How does a small protein hold on to an exposed β-strand and the helix beside it? The strand offers backbone hydrogen bonds amid a mixture of greasy and charged side chains, and a binder has to fit both. Here the target is a DUF1801 domain-containing protein from Pseudomonadota, and the binder is a 75-residue minibinder.

Target sequence: MSGVVIVDNGEYDDIKDNMKAELVHRAKSILPGGEIVEMVVWRLPRPVAGSSHPYKYRLFFGRDGKRIVGFDNERGKGDHCHLDGKEYPYRFTSVNELMADFLAEVRKRMPT

Starting binder: MKKKYKLNIKAKKSGKFIEVEISPDEDAKEYDSIEEIKKDFEKFIKELEKDANENELKAIEVMKEMFSISIKQLQ

A model of the two together, with the target as the first chain:
Amino acid sequence: MSGVVIVDNGEYDDIKDNMKAELVHRAKSILPGGEIVEMVVWRLPRPVAGSSHPYKYRLFFGRDGKRIVGFDNERGKGDHCHLDGKEYPYRFTSVNELMADFLAEVRKRMPT
Amino acid sequence: MKKKYKLNIKAKKSGKFIEVEISPDEDAKEYDSIEEIKKDFEKFIKELEKDANENELKAIEVMKEMFSISIKQLQ
Repeated sequence: MSGVVIVDNGEYDDIKDNMKAELVHRAKSILPGGEIVEMVVWRLPRPVAGSSHPYKYRLFFGRDGKRIVGFDNERGKGDHCHLDGKEYPYRFTSVNELMADFLAEVRKRMPT
Repeated sequence: MKKKYKLNIKAKKSGKFIEVEISPDEDAKEYDSIEEIKKDFEKFIKELEKDANENELKAIEVMKEMFSISIKQLQ
């Protein structure tokens, strides 16, 4: 690891229910200031409870171990996002739009 | 006296997407200017695009956005 702690063992709790996940996208950036941007998307054979689509994802932007922007649909909570400590419902349309929406929120919180 | 910029750009093709890591770790390549970083990135991107399939092209667009964010912070 490049001097930054990145916890990703390639499994989620839901995968232990014998669902096979296929990795669709993974990207990671460690910004010069130490912030972490991480995007992971899996495709499942069936939609996870709380979602109407087969994609499971976790998109994370954080500093000092604290999440600033998060988009996920883990643990049956449906599609949602976390912006500056507040949680909002998120309307999933596509993986491409998901990633674009996430990066737009990250960009808003970067110095100009 | 001399300002150096450190950035690693790593990518691995998987046939479905390109796995990307951009980080300023201890083993990062040193550059004398942001322009040198952009030049290396552009060269790297051209190589990835050569035989990229539709999914990989989408991943490359995400990679460009992540790079833009990293570069903006260096400026």

All structures and binding changes here are computed predictions, not measurements. Each mutant carries one edit and is compared with the current lead, initially the starting binder.

Binder I22, in the second strand, pairs its backbone with target K28 and I30 and hydrogen-bonds to S29. Is I22->N harmful or helpful?

Harmful, the prediction suggests. The mutant has no dependable docked arrangement. Asparagine keeps the same backbone groups, so the side chain probably matters too.

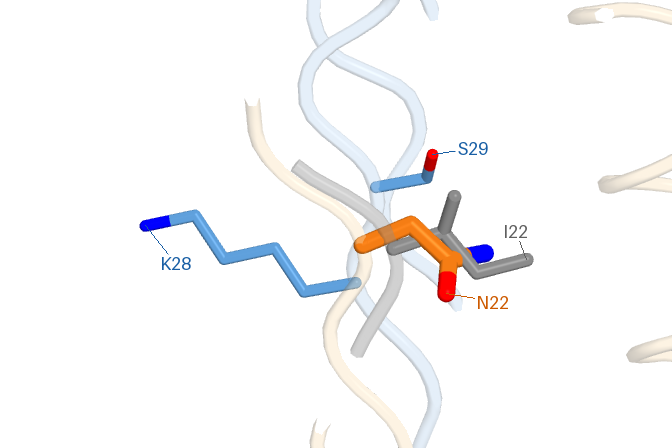
I22->N near target K28 and S29, with the old side chain gray, the new one orange and target residues blue. Here and below, any dashes link polar atoms that lie close in one sampled model; the text counts only contacts that most of the models share.

In the same strand, binder F17 rests against target L23, V24 and H25. Does the F17->Y mutant retain less affinity?

No, it is predicted to retain about the same. Tyrosine still meets L23 and V24, though the H25 contact goes, as does binder E19's salt bridge to target R26. The added hydroxyl seems tolerable, and F17 stays.

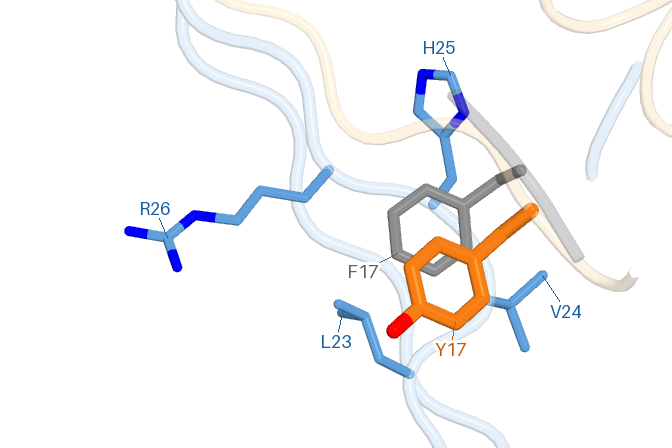
F17->Y beside target L23 through R26.

Binder M66, in the second helix, lies across target A27, K28, S29 and M39. What verdict describes the predicted binding consequence of M66->P?

Decline. No convincing complex emerges. Proline removes a long nonpolar side chain and a helical hydrogen bond, and either could be responsible.

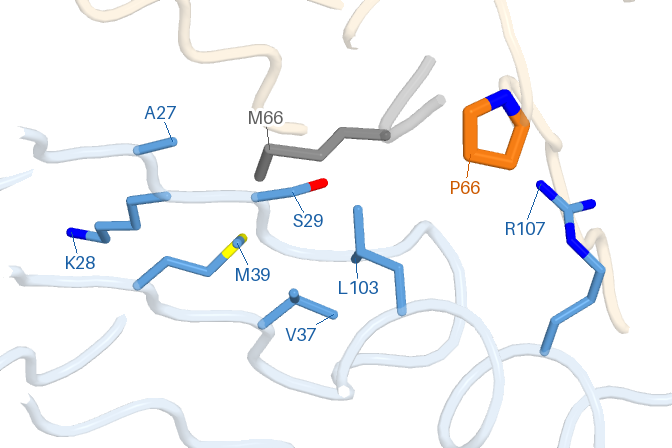
M66->P, overlaid on the earlier pose, with target A27, K28, S29 and M39.

Binder V20, a strand residue, touches target A27 and pairs its backbone with K28. Is V20->A likely to make the binder stickier?

No, likely about unchanged. Alanine loses A27 but pairs with both R26 and K28, perhaps an even trade. Valine stays.

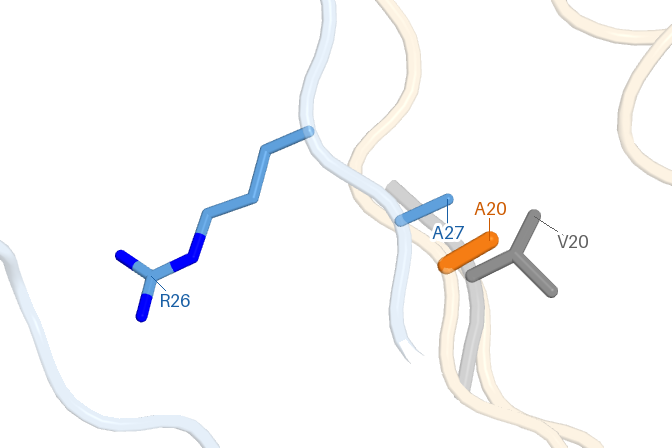
V20->A beside target R26 and A27.

What does I22->E, at the binder residue paired with target K28 and I30, do to affinity?

Predicted affinity decreases, and the binder cannot be placed reliably. Target K28 might seem a partner for an acid, but a charge may be a poor substitute for isoleucine's hydrocarbon.

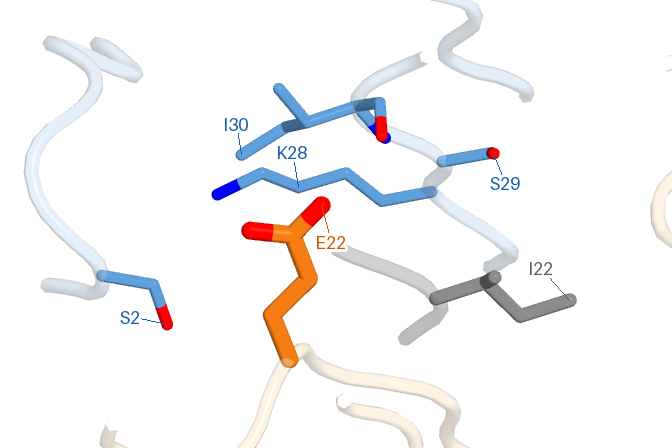
I22->E, overlaid on the earlier pose, with target K28, S29 and I30.

Should I expect I22->V to boost binding at that same pairing with target K28 and I30?

No, expect a decline, again without a trustworthy pose. Valine is nonpolar and branched like isoleucine, just one carbon shorter, so exact fit appears to matter beyond polarity.

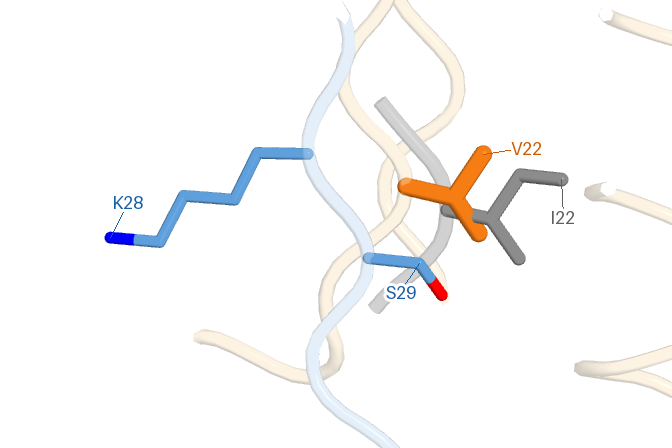
I22->V beside target K28 and S29.

Binder I69, in the second helix, nestles against target L31 and M110. Is I69->H harmful or helpful?

Harmful, according to the model, which finds no settled binding mode. A flat, polar ring probably suits these greasy neighbours poorly.

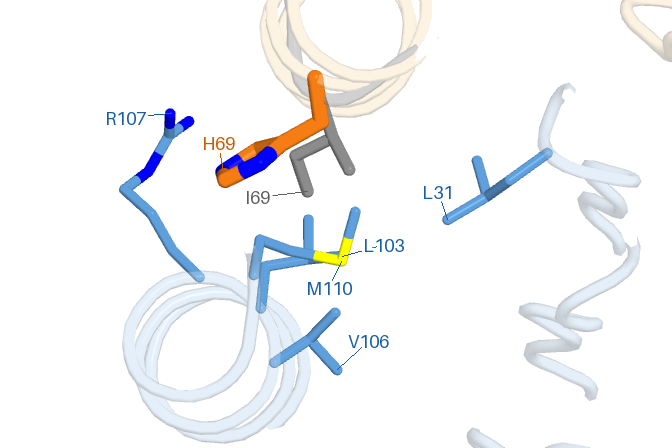
I69->H, overlaid on the earlier pose, with target L31, L103 and M110.

Does the binder retain less affinity after F17->R replaces the ring lying against target L23, V24 and H25?

Yes, it is predicted to retain less, and its position becomes uncertain. A long, positive side chain may sit badly near target L23 and R26.

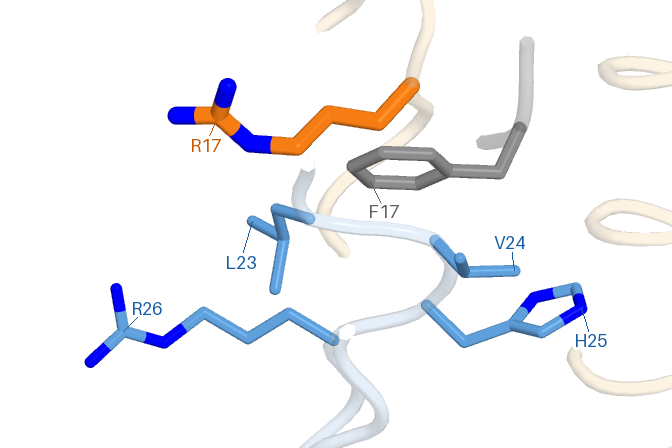
F17->R beside target L23 through R26.

Near the end of the second helix, binder Q73 touches target L31 and P32 and hydrogen-bonds to E35 and the G33 backbone. What is the predicted binding consequence of Q73->E?

Negligible. Glutamate keeps L31, P32 and G33 and adds M110, but puts a like charge near E35. Gain and cost may cancel, and glutamine stays.

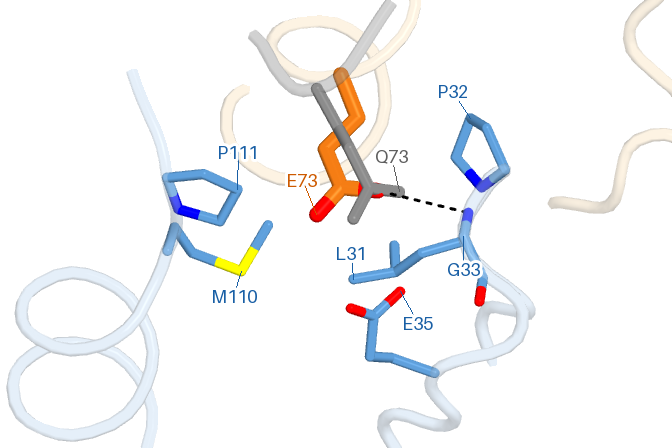
Q73->E among target L31, P32, G33, E35 and M110.

Binder A59, also in that helix, only grazes target H25. Is A59->I likely to make the binder stickier?

No, likely less sticky, with no credible docking. Alanine's light contact may mean little free space, which isoleucine would overfill.

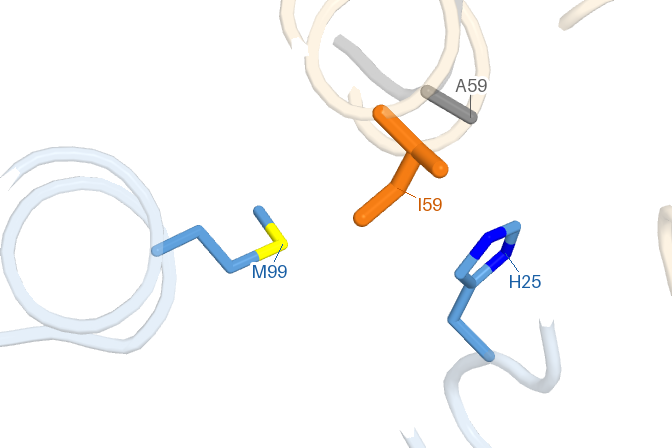
A59->I beside target H25 and M99.

Binder E21, in the strand, just brushes target K28. How does E21->D affect affinity?

There is no discernible effect on computed affinity. Aspartate makes the same faint contact, so this acid's length seems unimportant. Glutamate stays.

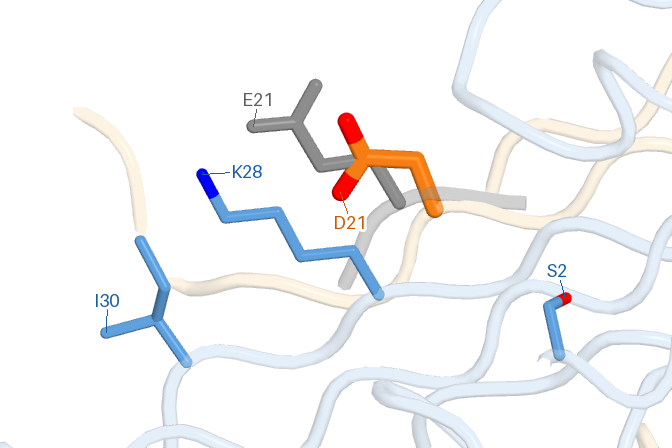
E21->D near target S2, K28 and I30.

Binder E65 faces the target's helix, touching L103 and forming a salt bridge with R107. Should I expect E65->Q to boost binding?

No, expect little change. Glutamine keeps L103 and loses the bridge, which may be worth little because water competes for exposed charges. The starting binder remains the current lead.

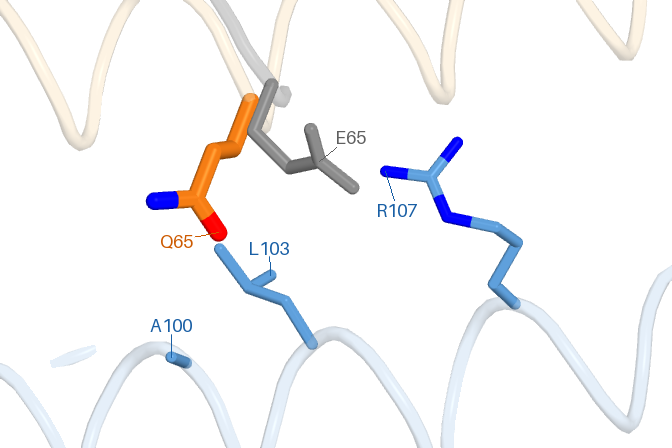
E65->Q beside target A100, L103 and R107.

Is V20->L, at the binder strand residue that touches target A27 and pairs with K28, harmful or helpful?

Very helpful in the prediction, and this mutant becomes the current lead. Leucine keeps both contacts and adds backbone pairing with R26. Binder N55 gains hydrogen bonds to target N96, and binder M63 reaches target H25. Binder K16 and E19 lose their salt bridges to target E22 and R26, and E19 no longer rests against R26.

Alanine also paired with R26, without benefit, so that bond alone is an unlikely explanation. Leucine's greater reach may help seat the binder's strand and helix together.

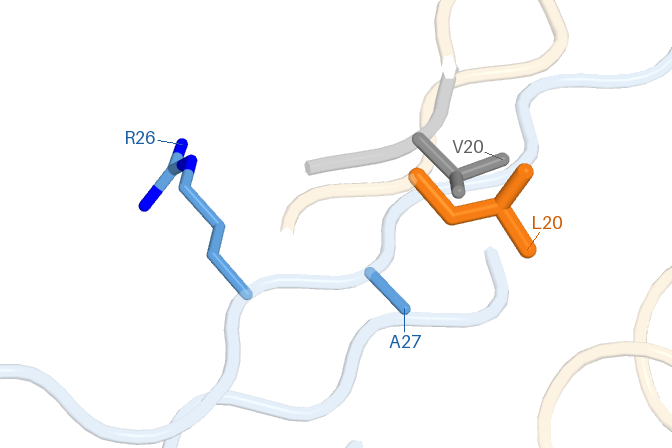
V20->L beside target R26 and A27.

Binder P24, in the loop after the strand, leans on target I30. Does the P24->V mutant retain less affinity than the current lead?

Yes, it is predicted to retain less. Valine touches target P32 instead, the salt bridges from binder K16 and E19 return, and binder I69 reaches target V106. These gains evidently fall short, perhaps because proline's rigidity holds the loop against I30.

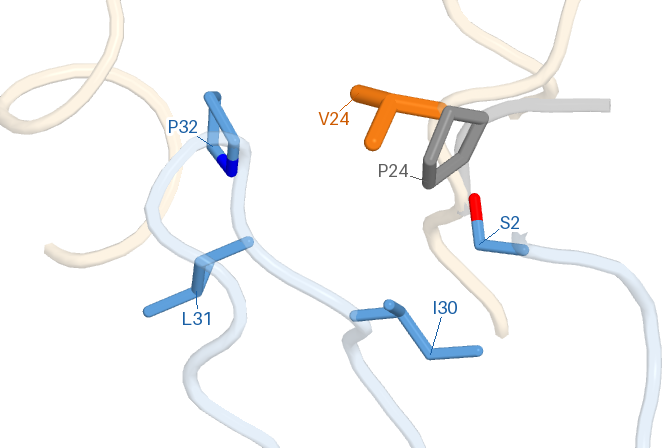
P24->V near target I30, L31 and P32.

Binder F17 now lies against target L23, H25 and R26. What verdict sums up the predicted binding consequence of F17->V?

Decline. Valine reaches only L23. It may give up the ring's contacts while its branched side chain still constrains the backbone.

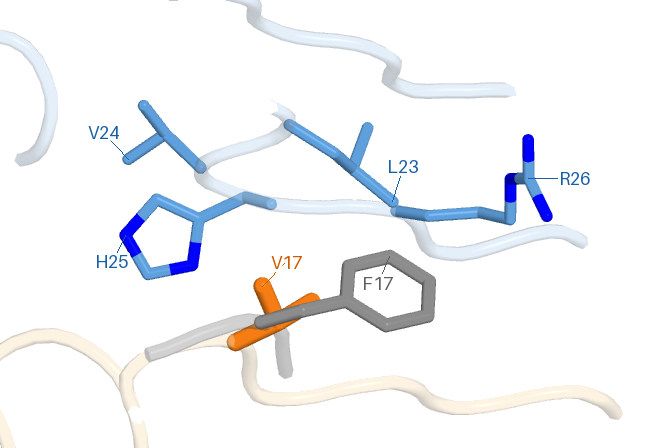
F17->V beside target L23 through R26.

Binder I69 now sits against target L103, R107 and M110. Is I69->M likely to make the binder stickier?

No, likely far less sticky, with no reliable complex. Methionine is nonpolar, so this result and histidine's together suggest a need for isoleucine's compact, branched shape.

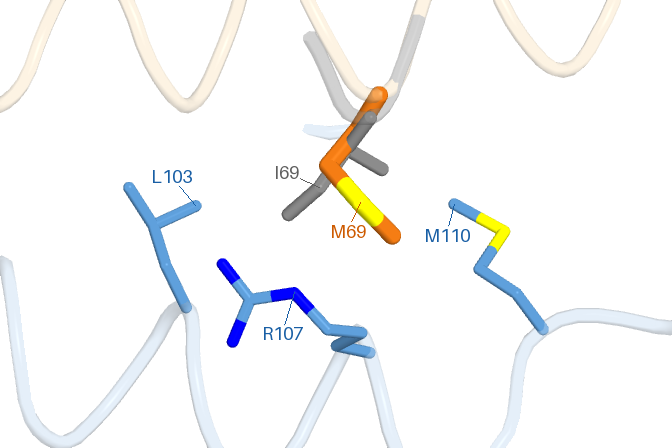
I69->M, overlaid on the earlier pose, with target L103, R107 and M110.

Binder A59 now lightly skims target H25, N96 and M99. What does A59->T do to affinity?

Predicted affinity decreases. Threonine hydrogen-bonds to H25, but the binder shifts. Binder E19, V62 and Q73 gain contacts with target R26, M39 and G33 respectively, while binder N55 loses target N96 and binder M63 loses H25. As with isoleucine, extra bulk seems to disturb the seating.

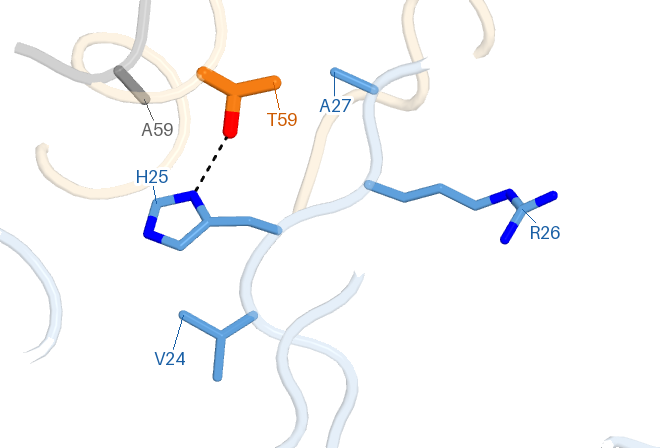
A59->T near target V24 through A27, with the old binder overlaid on the new pose.

Binder I22 still pairs with target K28 and I30, and now rests against S29. Should I expect I22->Y to boost binding?

No, expect a steep decline. No dependable pose is found, possibly because the ring is too large. Smaller, polar, charged and bulkier replacements have all fared worse than isoleucine.

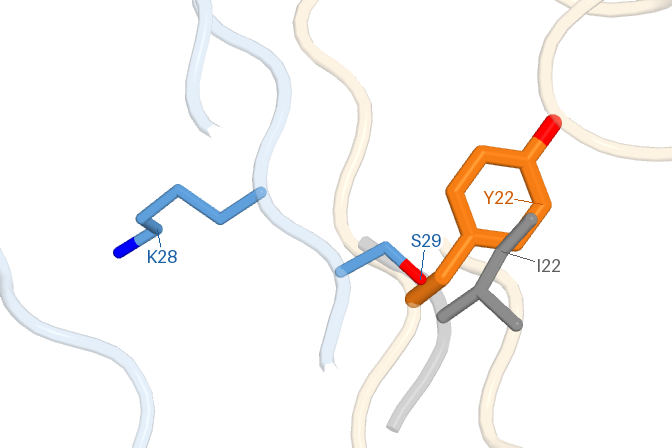
I22->Y beside target K28 and S29.

Is F17->G, which removes the binder's ring from target L23, H25 and R26, harmful or helpful?

Very helpful, the model suggests, and this mutant becomes the current lead. Glycine hardly meets V24 and H25, but binder I18 gains a backbone hydrogen bond to target H25, binder E19 reaches target L23, and binder M63 reaches target A27. Valine's decline argues against smaller simply being better. Glycine's backbone freedom may let its neighbours settle in ways that phenylalanine, tyrosine, arginine and valine do not.

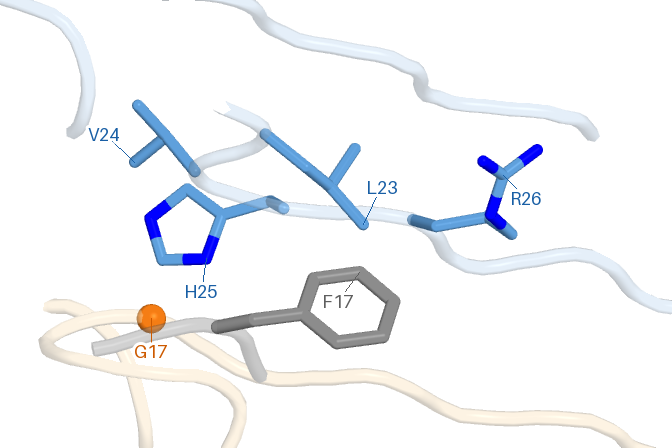
F17->G beside target L23 through R26.

The best design overall carries V20->L and F17->G. It is predicted to bind far better than the start, with a confidently modelled interface.

Final binder: MKKKYKLNIKAKKSGKGIELEISPDEDAKEYDSIEEIKKDFEKFIKELEKDANENELKAIEVMKEMFSISIKQLQ

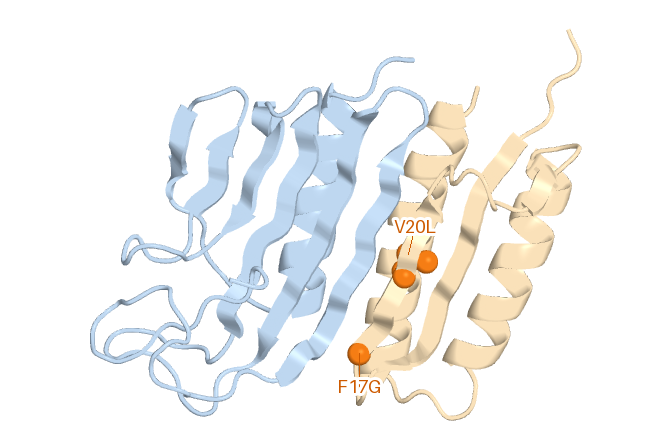
The final complex, with the target pale blue, the binder pale orange and side chains that differ from the start as orange spheres.

So what does this target want from a binder?

The predictions favor a strand whose backbone pairs with target V24, R26, K28 and I30, here through binder I18, L20 and I22. They prefer leucine at 20 and isoleucine at 22, with flexible glycine at 17 and proline at 24 flanking the paired stretch.

Alongside runs a helix with a largely nonpolar face. Binder V62, M63 and M66 cover target A27, V37, M39, M99 and L103, while I69, best left as isoleucine, meets L103 and M110. Position 59 favors small alanine. Binder N55 and S70 add hydrogen bonds to target N96 and S29, though neither was tested by an edit.

The predictions argue against proline at binder 66, added bulk at 59, arginine or valine at 17, and even conservative swaps at 22 and 69. Positions 21, 65 and 73 tolerate the similar polar residues tried, and shape and backbone pairing appear to count for more than salt bridges.